# Varying a minibinder for ribosomal protein bS6

The target is the small ribosomal subunit protein bS6 from Lentisphaerota.

Target sequence: MKKYEAVFILDIRRTDDEGAAFCKEFSELIASLGGTLESTTPMGRRQFTYEIDKRKAGIYFDFVFELETAKVKDIKEKYKLDERILRNLIVIYDRPAATENAPVALNME

Starting binder sequence: SDYSPRELLLMEAKRLVQKIMVRNGRPADEAEARRLVKEIMKHTDSYSLIVALGERAVERIAAQ

This is the structural model for those sequences.
Amino acid sequence: MKKYEAVFILDIRRTDDEGAAFCKEFSELIASLGGTLESTTPMGRRQFTYEIDKRKAGIYFDFVFELETAKVKDIKEKYKLDERILRNLIVIYDRPAATENAPVALNME
Amino acid sequence: SDYSPRELLLMEAKRLVQKIMVRNGRPADEAEARRLVKEIMKHTDSYSLIVALGERAVERIAAQ
Repeated sequence: MKKYEAVFILDIRRTDDEGAAFCKEFSELIASLGGTLESTTPMGRRQFTYEIDKRKAGIYFDFVFELETAKVKDIKEKYKLDERILRNLIVIYDRPAATENAPVALNME
Repeated sequence: SDYSPRELLLMEAKRLVQKIMVRNGRPADEAEARRLVKEIMKHTDSYSLIVALGERAVERIAAQ
């Protein structure tokens, strides 16, 4: 068991409920994998700056959860082809050690 | 030319994180913003992800 942080950016063109269904699904997925969802933080709708993608905006969520390290791949596989998701990243949550966080290789992709 | 794409990404993301620090009632700490962005950049080169993770880190500190 380790603590992780994930950020998901949803496509506003493919999300018609402000991400409510996605958040419910994520919570259920974490529970089904034997994990514990510690927090969900809606970061709101944000337009990308024009040096990223001038015509796209996304709906952002931050999740903090505990999960067995072997199960993190199952999250990545679950969402690999999900067209609602523009970007996502999962890192080890290491807050607030006096030392910098050291994300591990598990956050591939 | 003088800057690689990765250096440009760092500079741009760092500036935005500094603005987020100010928005959260903190001084714009360039050194902290740079370290935070560099750490995240070990795992992604996506500007949107770097800034989102950076913002959450800043917000957690402000909430303490």

Every structure here is predicted, and every effect on binding is computed from those models rather than measured.

1. Glu39Lys scores far above the starting design. In the binder's second helix, Glu39 only grazes the target's Glu100, whereas Lys39 lies against the target's Asp94 and forms a salt bridge with it. Offering a positive charge to this acidic loop probably explains the gain, which comes even though binder Ser48 loses contact with target Phe48. This mutant becomes the working design.

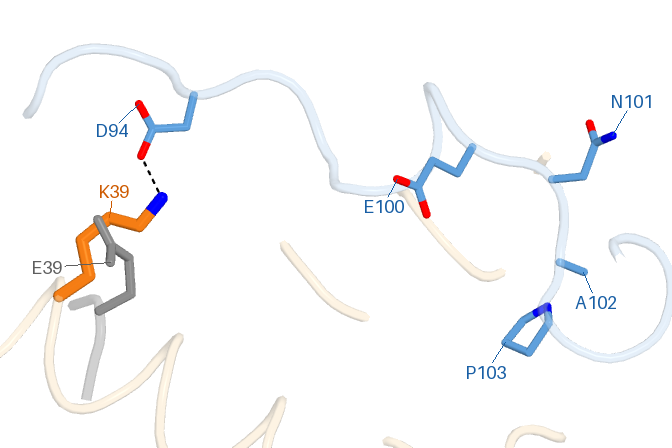
Glu39Lys, with the old side chain in gray, the new one in orange, and target residues including Asp94 and Glu100 in blue. Each close-up shows one of several predicted models, with close polar atoms joined by dashes; the text goes by what most predictions agree on, which may be fewer bonds.

2. Ile61Pro falls far below the working design. Ile61, late in the binder's third helix, makes only glancing contact with target Pro96, and proline finds no lasting partner there. So little contact is lost that the likelier cause is the helix itself: proline cannot donate a backbone hydrogen bond and tends to distort helices.

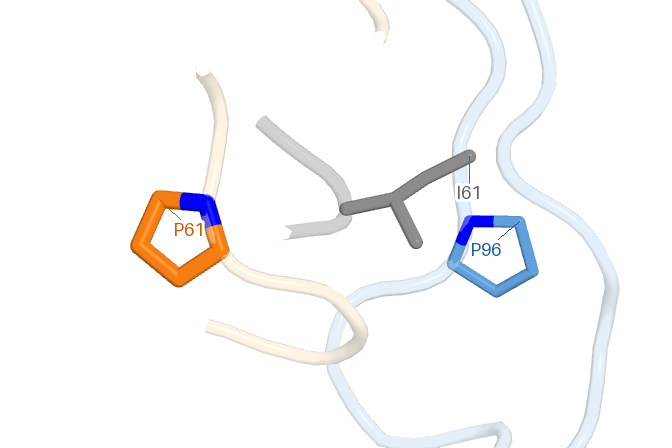
Ile61Pro beside the target's Pro96.

3. Glu12Thr + Ala52Ser scores far below the working design. In the binder's first helix, Glu12 rests against target Tyr50 and hydrogen bonds to it, while the shorter threonine has no stable contact. Ser52, in the third helix, keeps alanine's contacts with target Met43 and Tyr60 but brings a hydroxyl into a largely nonpolar spot. The binder also shifts on the target, and either mutation could be responsible.

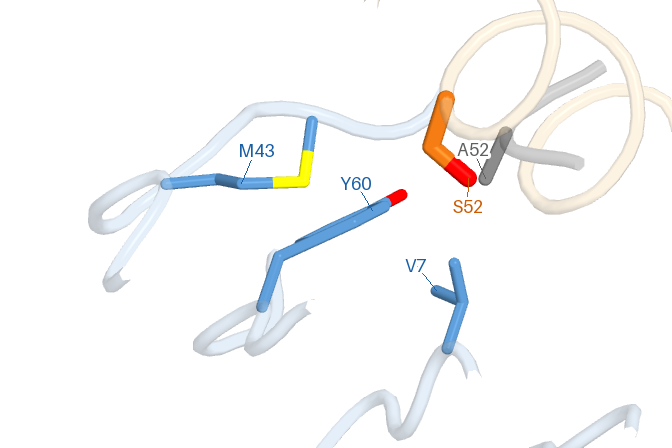
Ala52Ser with the target's Val7, Met43 and Tyr60.

4. With Leu49Glu + Gln64Met, the score drops far below the working design. Binder Leu49 normally nestles against Val7, Ile9, Arg87, Asn88 and Leu89 on the target's strands, while the terminal Gln64 just brushes target Pro96. The mutant cannot be placed reliably, so its contacts are unknown. A charge on that largely hydrophobic patch is the likely problem, although the pair does not isolate it.

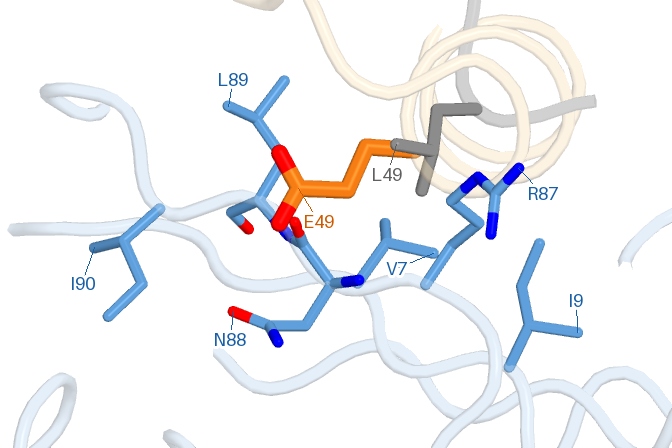
Leu49Glu laid onto the earlier design's pose, near target residues including Val7, Ile9 and Leu89.

5. Tyr47Thr lands far below the working design. At the start of the binder's third helix, Tyr47 spans Thr49 and Tyr50 in a target loop, but threonine reaches only Tyr50. The binder changes position, and its Ala52 loses contact with target Met43. The large ring seems to help seat the helix.

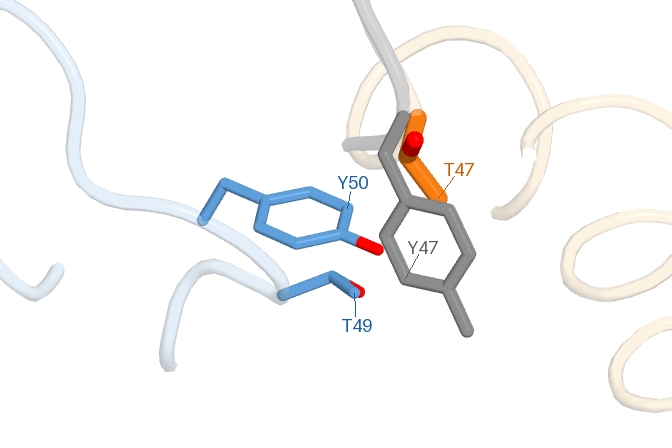
Tyr47Thr with the target's Thr49 and Tyr50, the old binder overlaid on the new pose.

6. Leu16Glu + Glu32Leu scores above the working design. Neither binder position, in the first and second helices respectively, holds a consistent contact with the target before or after. Elsewhere, binder His43 gains a hydrogen bond to the backbone of target Met108, but the contacts do not show how either mutation helps. Both join Lys39 in the working design.

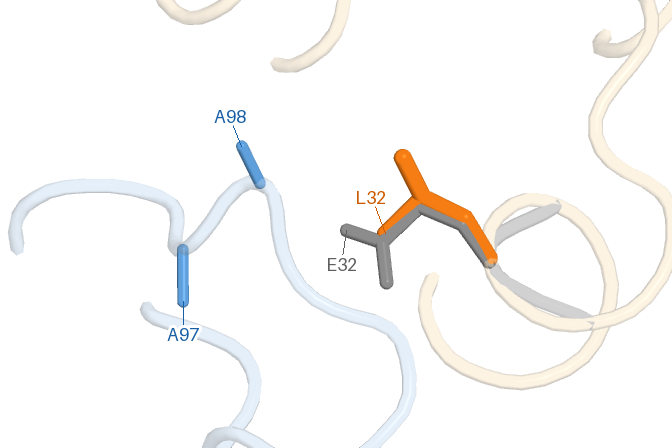
Glu32Leu with the target's Ala97 and Ala98, the old binder overlaid on the new pose.

7. Ala57Glu comes in far below the working design. Ala57, in the binder's third helix, has no regular partner on the target. Glu57 forms a salt bridge with target Arg95, and binder Lys39 picks up a hydrogen bond to the backbone of target Val104. These gains do not explain the drop. One possibility is that stripping water from a carboxylate near the target's acidic residues costs more than the bridge returns.

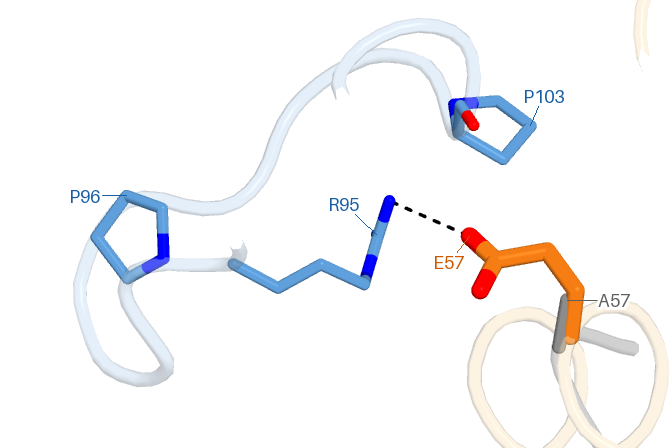
Ala57Glu with the target's Arg95, Pro96 and Pro103.

8. His43Glu + Tyr47Phe scores about level with the working design, which stays as it is. At the end of the binder's second helix, Glu43 keeps histidine's contacts with target Leu89 and Val91 but loses those with Met108. Phe47 covers target Thr49 and Tyr50 as tyrosine does, suggesting that the ring matters more than its hydroxyl. The salt bridge from binder Lys39 to target Asp94, which comes and goes between models, reappears here.

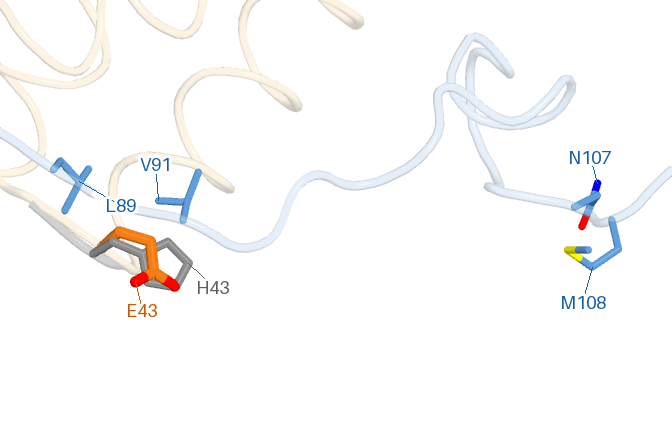
His43Glu with the target's Leu89, Val91, Asn107 and Met108.

9. Glu12Ile + Arg60Phe puts the score far below the working design. Arg60, in the binder's third helix, forms salt bridges with target Glu5 and Asp62 and hydrogen bonds to Tyr93. Phenylalanine can do neither, and it meets target Ala102 and Leu106 instead as the binder moves. Ile12 touches target Tyr50 but gives up the hydrogen bond. Losing the arginine's polar network looks costly, though both mutations may contribute.

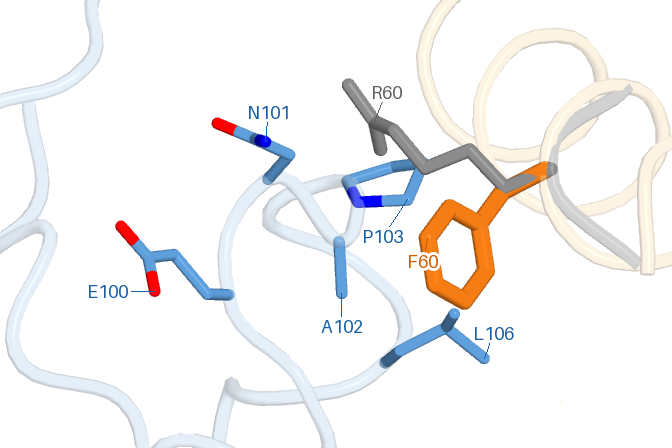
Arg60Phe with target residues including Ala102 and Leu106, the old binder overlaid on the new pose.

10. Arg26Glu + Arg56Lys roughly ties with the working design and is not kept. Binder position 26 lies in a loop and engages the target in neither form. In the third helix, Lys56 still touches target Met43 and Asp62, but lacks arginine's hydrogen bond to Thr41 and salt bridge to Asp62. Binder His43 and Ala52 also let go of target Met108 and Met43, respectively. The returning bridge from binder Lys39 to target Asp94 may offset these losses.

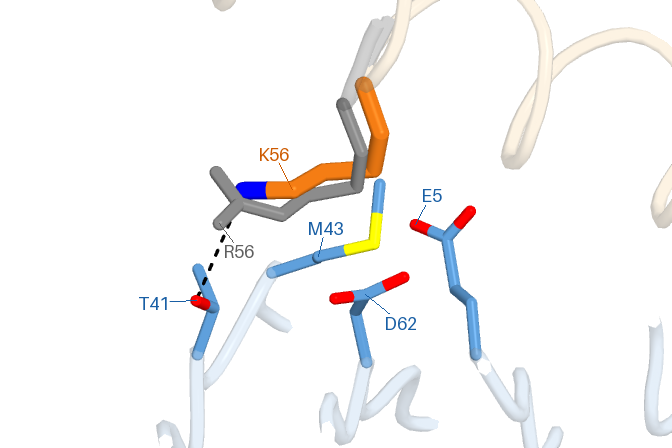
Arg56Lys with the target's Glu5, Thr41, Met43 and Asp62.

11. Ala31Asp + Ile61Glu scores below the working design. These binder positions, in the second and third helices, make no persistent target contact in either model, so contacts leave the result unexplained. Aspartate is a poorer helix former than alanine, and extra negative charge may be unwelcome near the target's acidic loop.

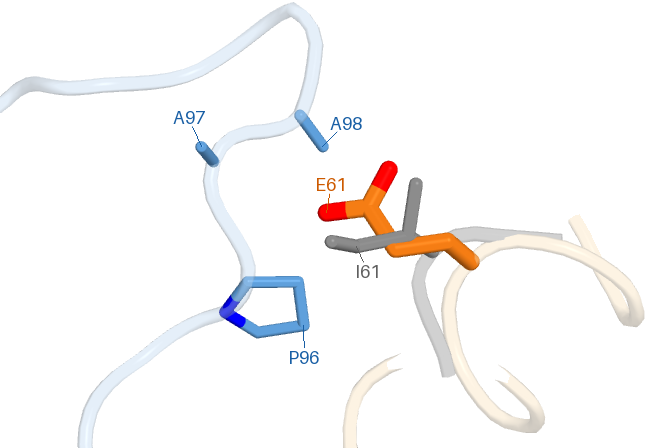
Ile61Glu with the target's Pro96, Ala97 and Ala98.

12. Ser48Trp ends up far below the working design. The small Ser48, early in the binder's third helix, hydrogen bonds to target Tyr60. Tryptophan trades that bond for contact with target Ile9, Phe48, Thr49, Tyr50 and Ile52, while binder His43 loses its hydrogen bond to the Met108 backbone on the target. Touching more surface need not mean fitting better, and the bulky ring may crowd this site.

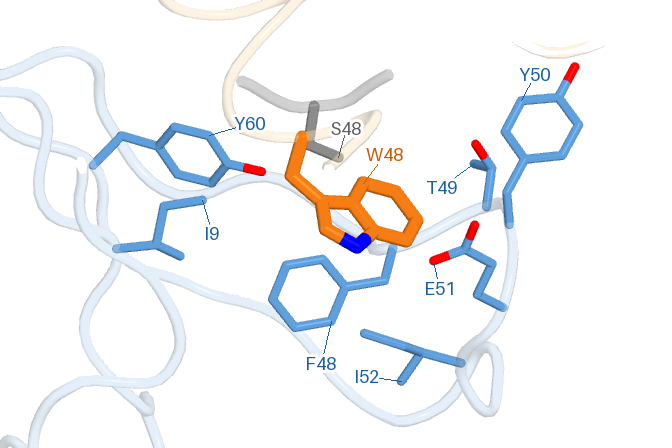
Ser48Trp among target residues including Ile9, Phe48, Tyr50 and Tyr60.

13. For Leu49Gln + Glu55Phe, the score is far below the working design. Both sit in the binder's third helix, where Leu49 covers the target patch around Val7, Ile9 and Leu89, and Glu55 touches target Met43 and pairs with Arg46. The prediction gives no trustworthy arrangement for the mutant. The same happens in mutant 4, which suggests that position 49 needs a hydrophobic side chain, though each case includes a second mutation.

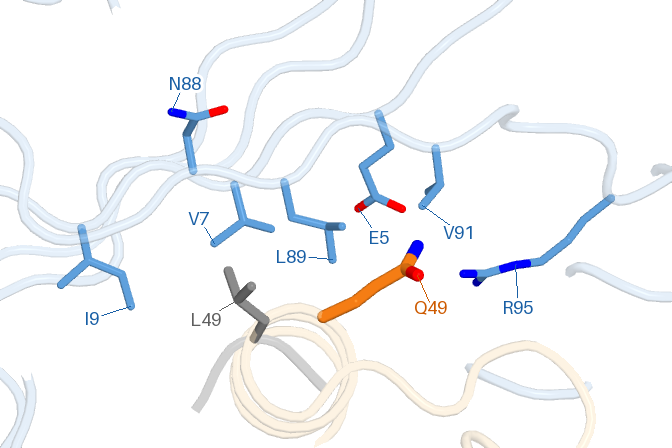
Leu49Gln with target residues including Val7, Ile9, Asn88 and Leu89.

14. Arg35Met leaves the score essentially unchanged, and the working design keeps its arginine. From the binder's second helix, Arg35 skims target Asn101 and Ala102, and methionine is just as lightly engaged with Pro103. Binder His43 loses its hydrogen bond to the backbone of target Met108 at no evident cost, so that bond probably contributes little.

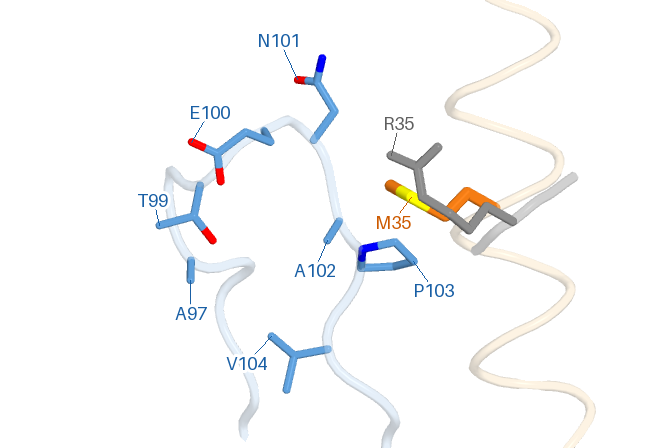
Arg35Met with target residues including Asn101, Ala102 and Pro103.

15. Arg26Leu + Ala57Tyr rises above the working design. Binder loop position 26 still has no settled target contact, but Tyr57 reaches target Asp94 and Pro96, which alanine does not. Nearby, binder Leu32 now meets target Ala98, and binder Arg35 hydrogen bonds to the backbone of Ala97 and Ala98, while binder His43 parts from target Leu89 and Met108. Aromatic rings often sit well against proline, making Tyr57 the plausible but unproven source of the gain. Both mutations enter the working design.

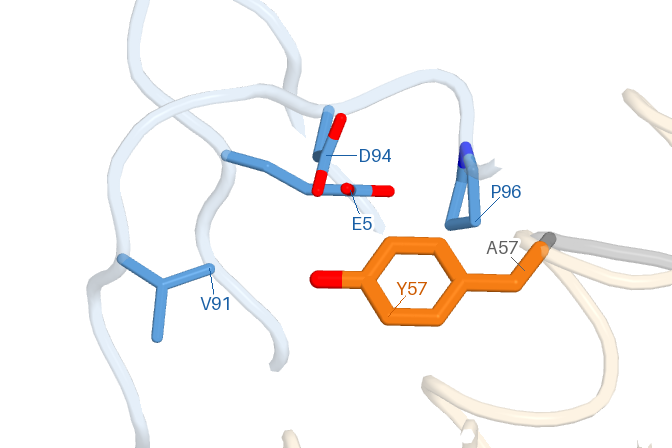
Ala57Tyr with the target's Glu5, Val91, Asp94 and Pro96.

16. Glu12Met + Tyr57Glu scores far below the working design. Beforehand, binder Glu12 lightly touches target Tyr50, and Tyr57 lies against target Asp94 and Pro96. Afterward, the binder's placement is too uncertain to read contacts from. Replacing the ring with an acid beside Asp94 could explain this and would agree with mutant 7, but a contribution from Met12 cannot be excluded.

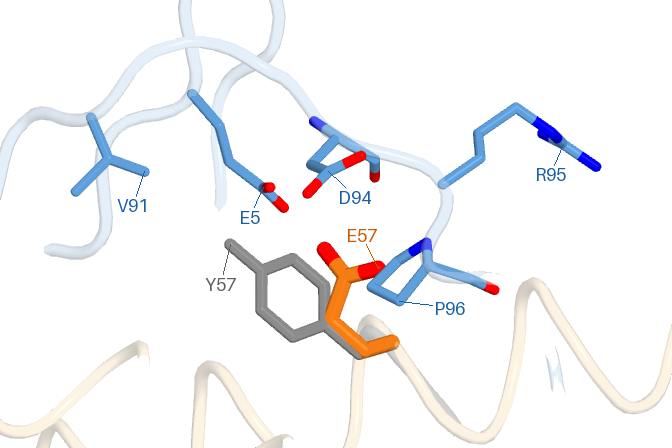
Tyr57Glu laid onto the earlier design's pose, near target residues including Asp94, Arg95 and Pro96.

17. Leu10Phe scores on a par with the working design and is not carried forward. Neither side chain at this position in the binder's first helix makes sustained contact with the target. A close approach between the positive charges of binder Arg60 and target Arg95 disappears, without apparent benefit.

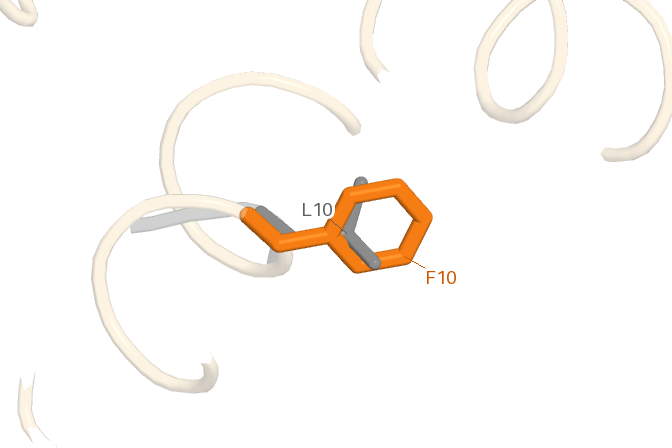
Leu10Phe, with no target residue near enough to be drawn.

18. Glu55Phe + Arg60Lys falls below the working design. Binder Phe55 gains contact with target Met43 but gives up the salt bridge to Arg46. Lys60 preserves much of arginine's role on the target, bridging to Glu5, touching Tyr93 and Arg95, and hydrogen bonding to the Asp94 backbone. Binder Ile61 and Gln64 add contacts with target Ala97 and Pro96, respectively. The lost bridge at position 55 is the likelier cause, although neither mutation is tested alone.

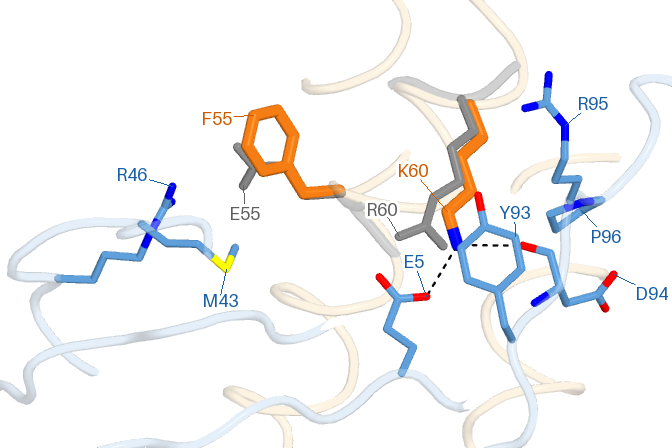
Glu55Phe + Arg60Lys with target residues including Glu5, Met43, Arg46 and Tyr93.

The best design overall is mutant 15, which carries Leu16Glu + Arg26Leu + Glu32Leu + Glu39Lys + Ala57Tyr. It scores far above the starting design, and its interface is predicted with confidence.

Final binder sequence: SDYSPRELLLMEAKREVQKIMVRNGLPADEALARRLVKKIMKHTDSYSLIVALGERYVERIAAQ

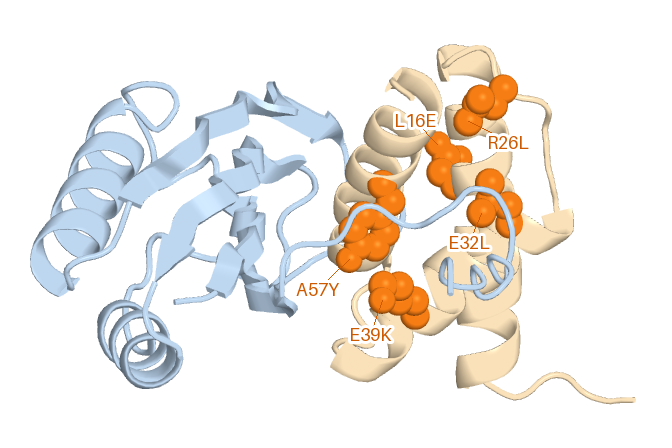
The final complex, with the target in pale blue, the binder in pale orange, and side chains that differ from the start as orange spheres.

The predictions favor a binder whose third helix lays a hydrophobic center on the target's strands. Binder Leu49 covers target Val7, Ile9 and Leu89, supported by binder Leu53 against Val7 and Ala52 against Tyr60. At the start of that helix, the models prefer an aromatic ring at position 47 for target Thr49 and Tyr50, and a small serine over tryptophan at position 48.

Around this center, they favor complementary charges. The clearest case is binder Lys39 facing target Asp94. Binder Glu55 pairs with target Arg46, while binder Arg56 and Arg60 meet target Asp62 and Glu5, with lysine apparently tolerated at 56. The target loop from Asp94 to Glu100 offers further surface, which the best design covers with Tyr57, nonpolar Leu32, Leu36 and Ile61, and hydrogen bonds from Arg35 to the target backbone.

The single mutations to avoid in the binder are threonine at 47, tryptophan at 48, glutamate at 57 and proline at 61. Paired mutations argue, less directly, against polar residues at 49 or 52, replacing Glu12, and removing the charge at 55 or 60. Added contacts alone are a poor guide to predicted binding: the side chain's size and charge also have to suit its surroundings.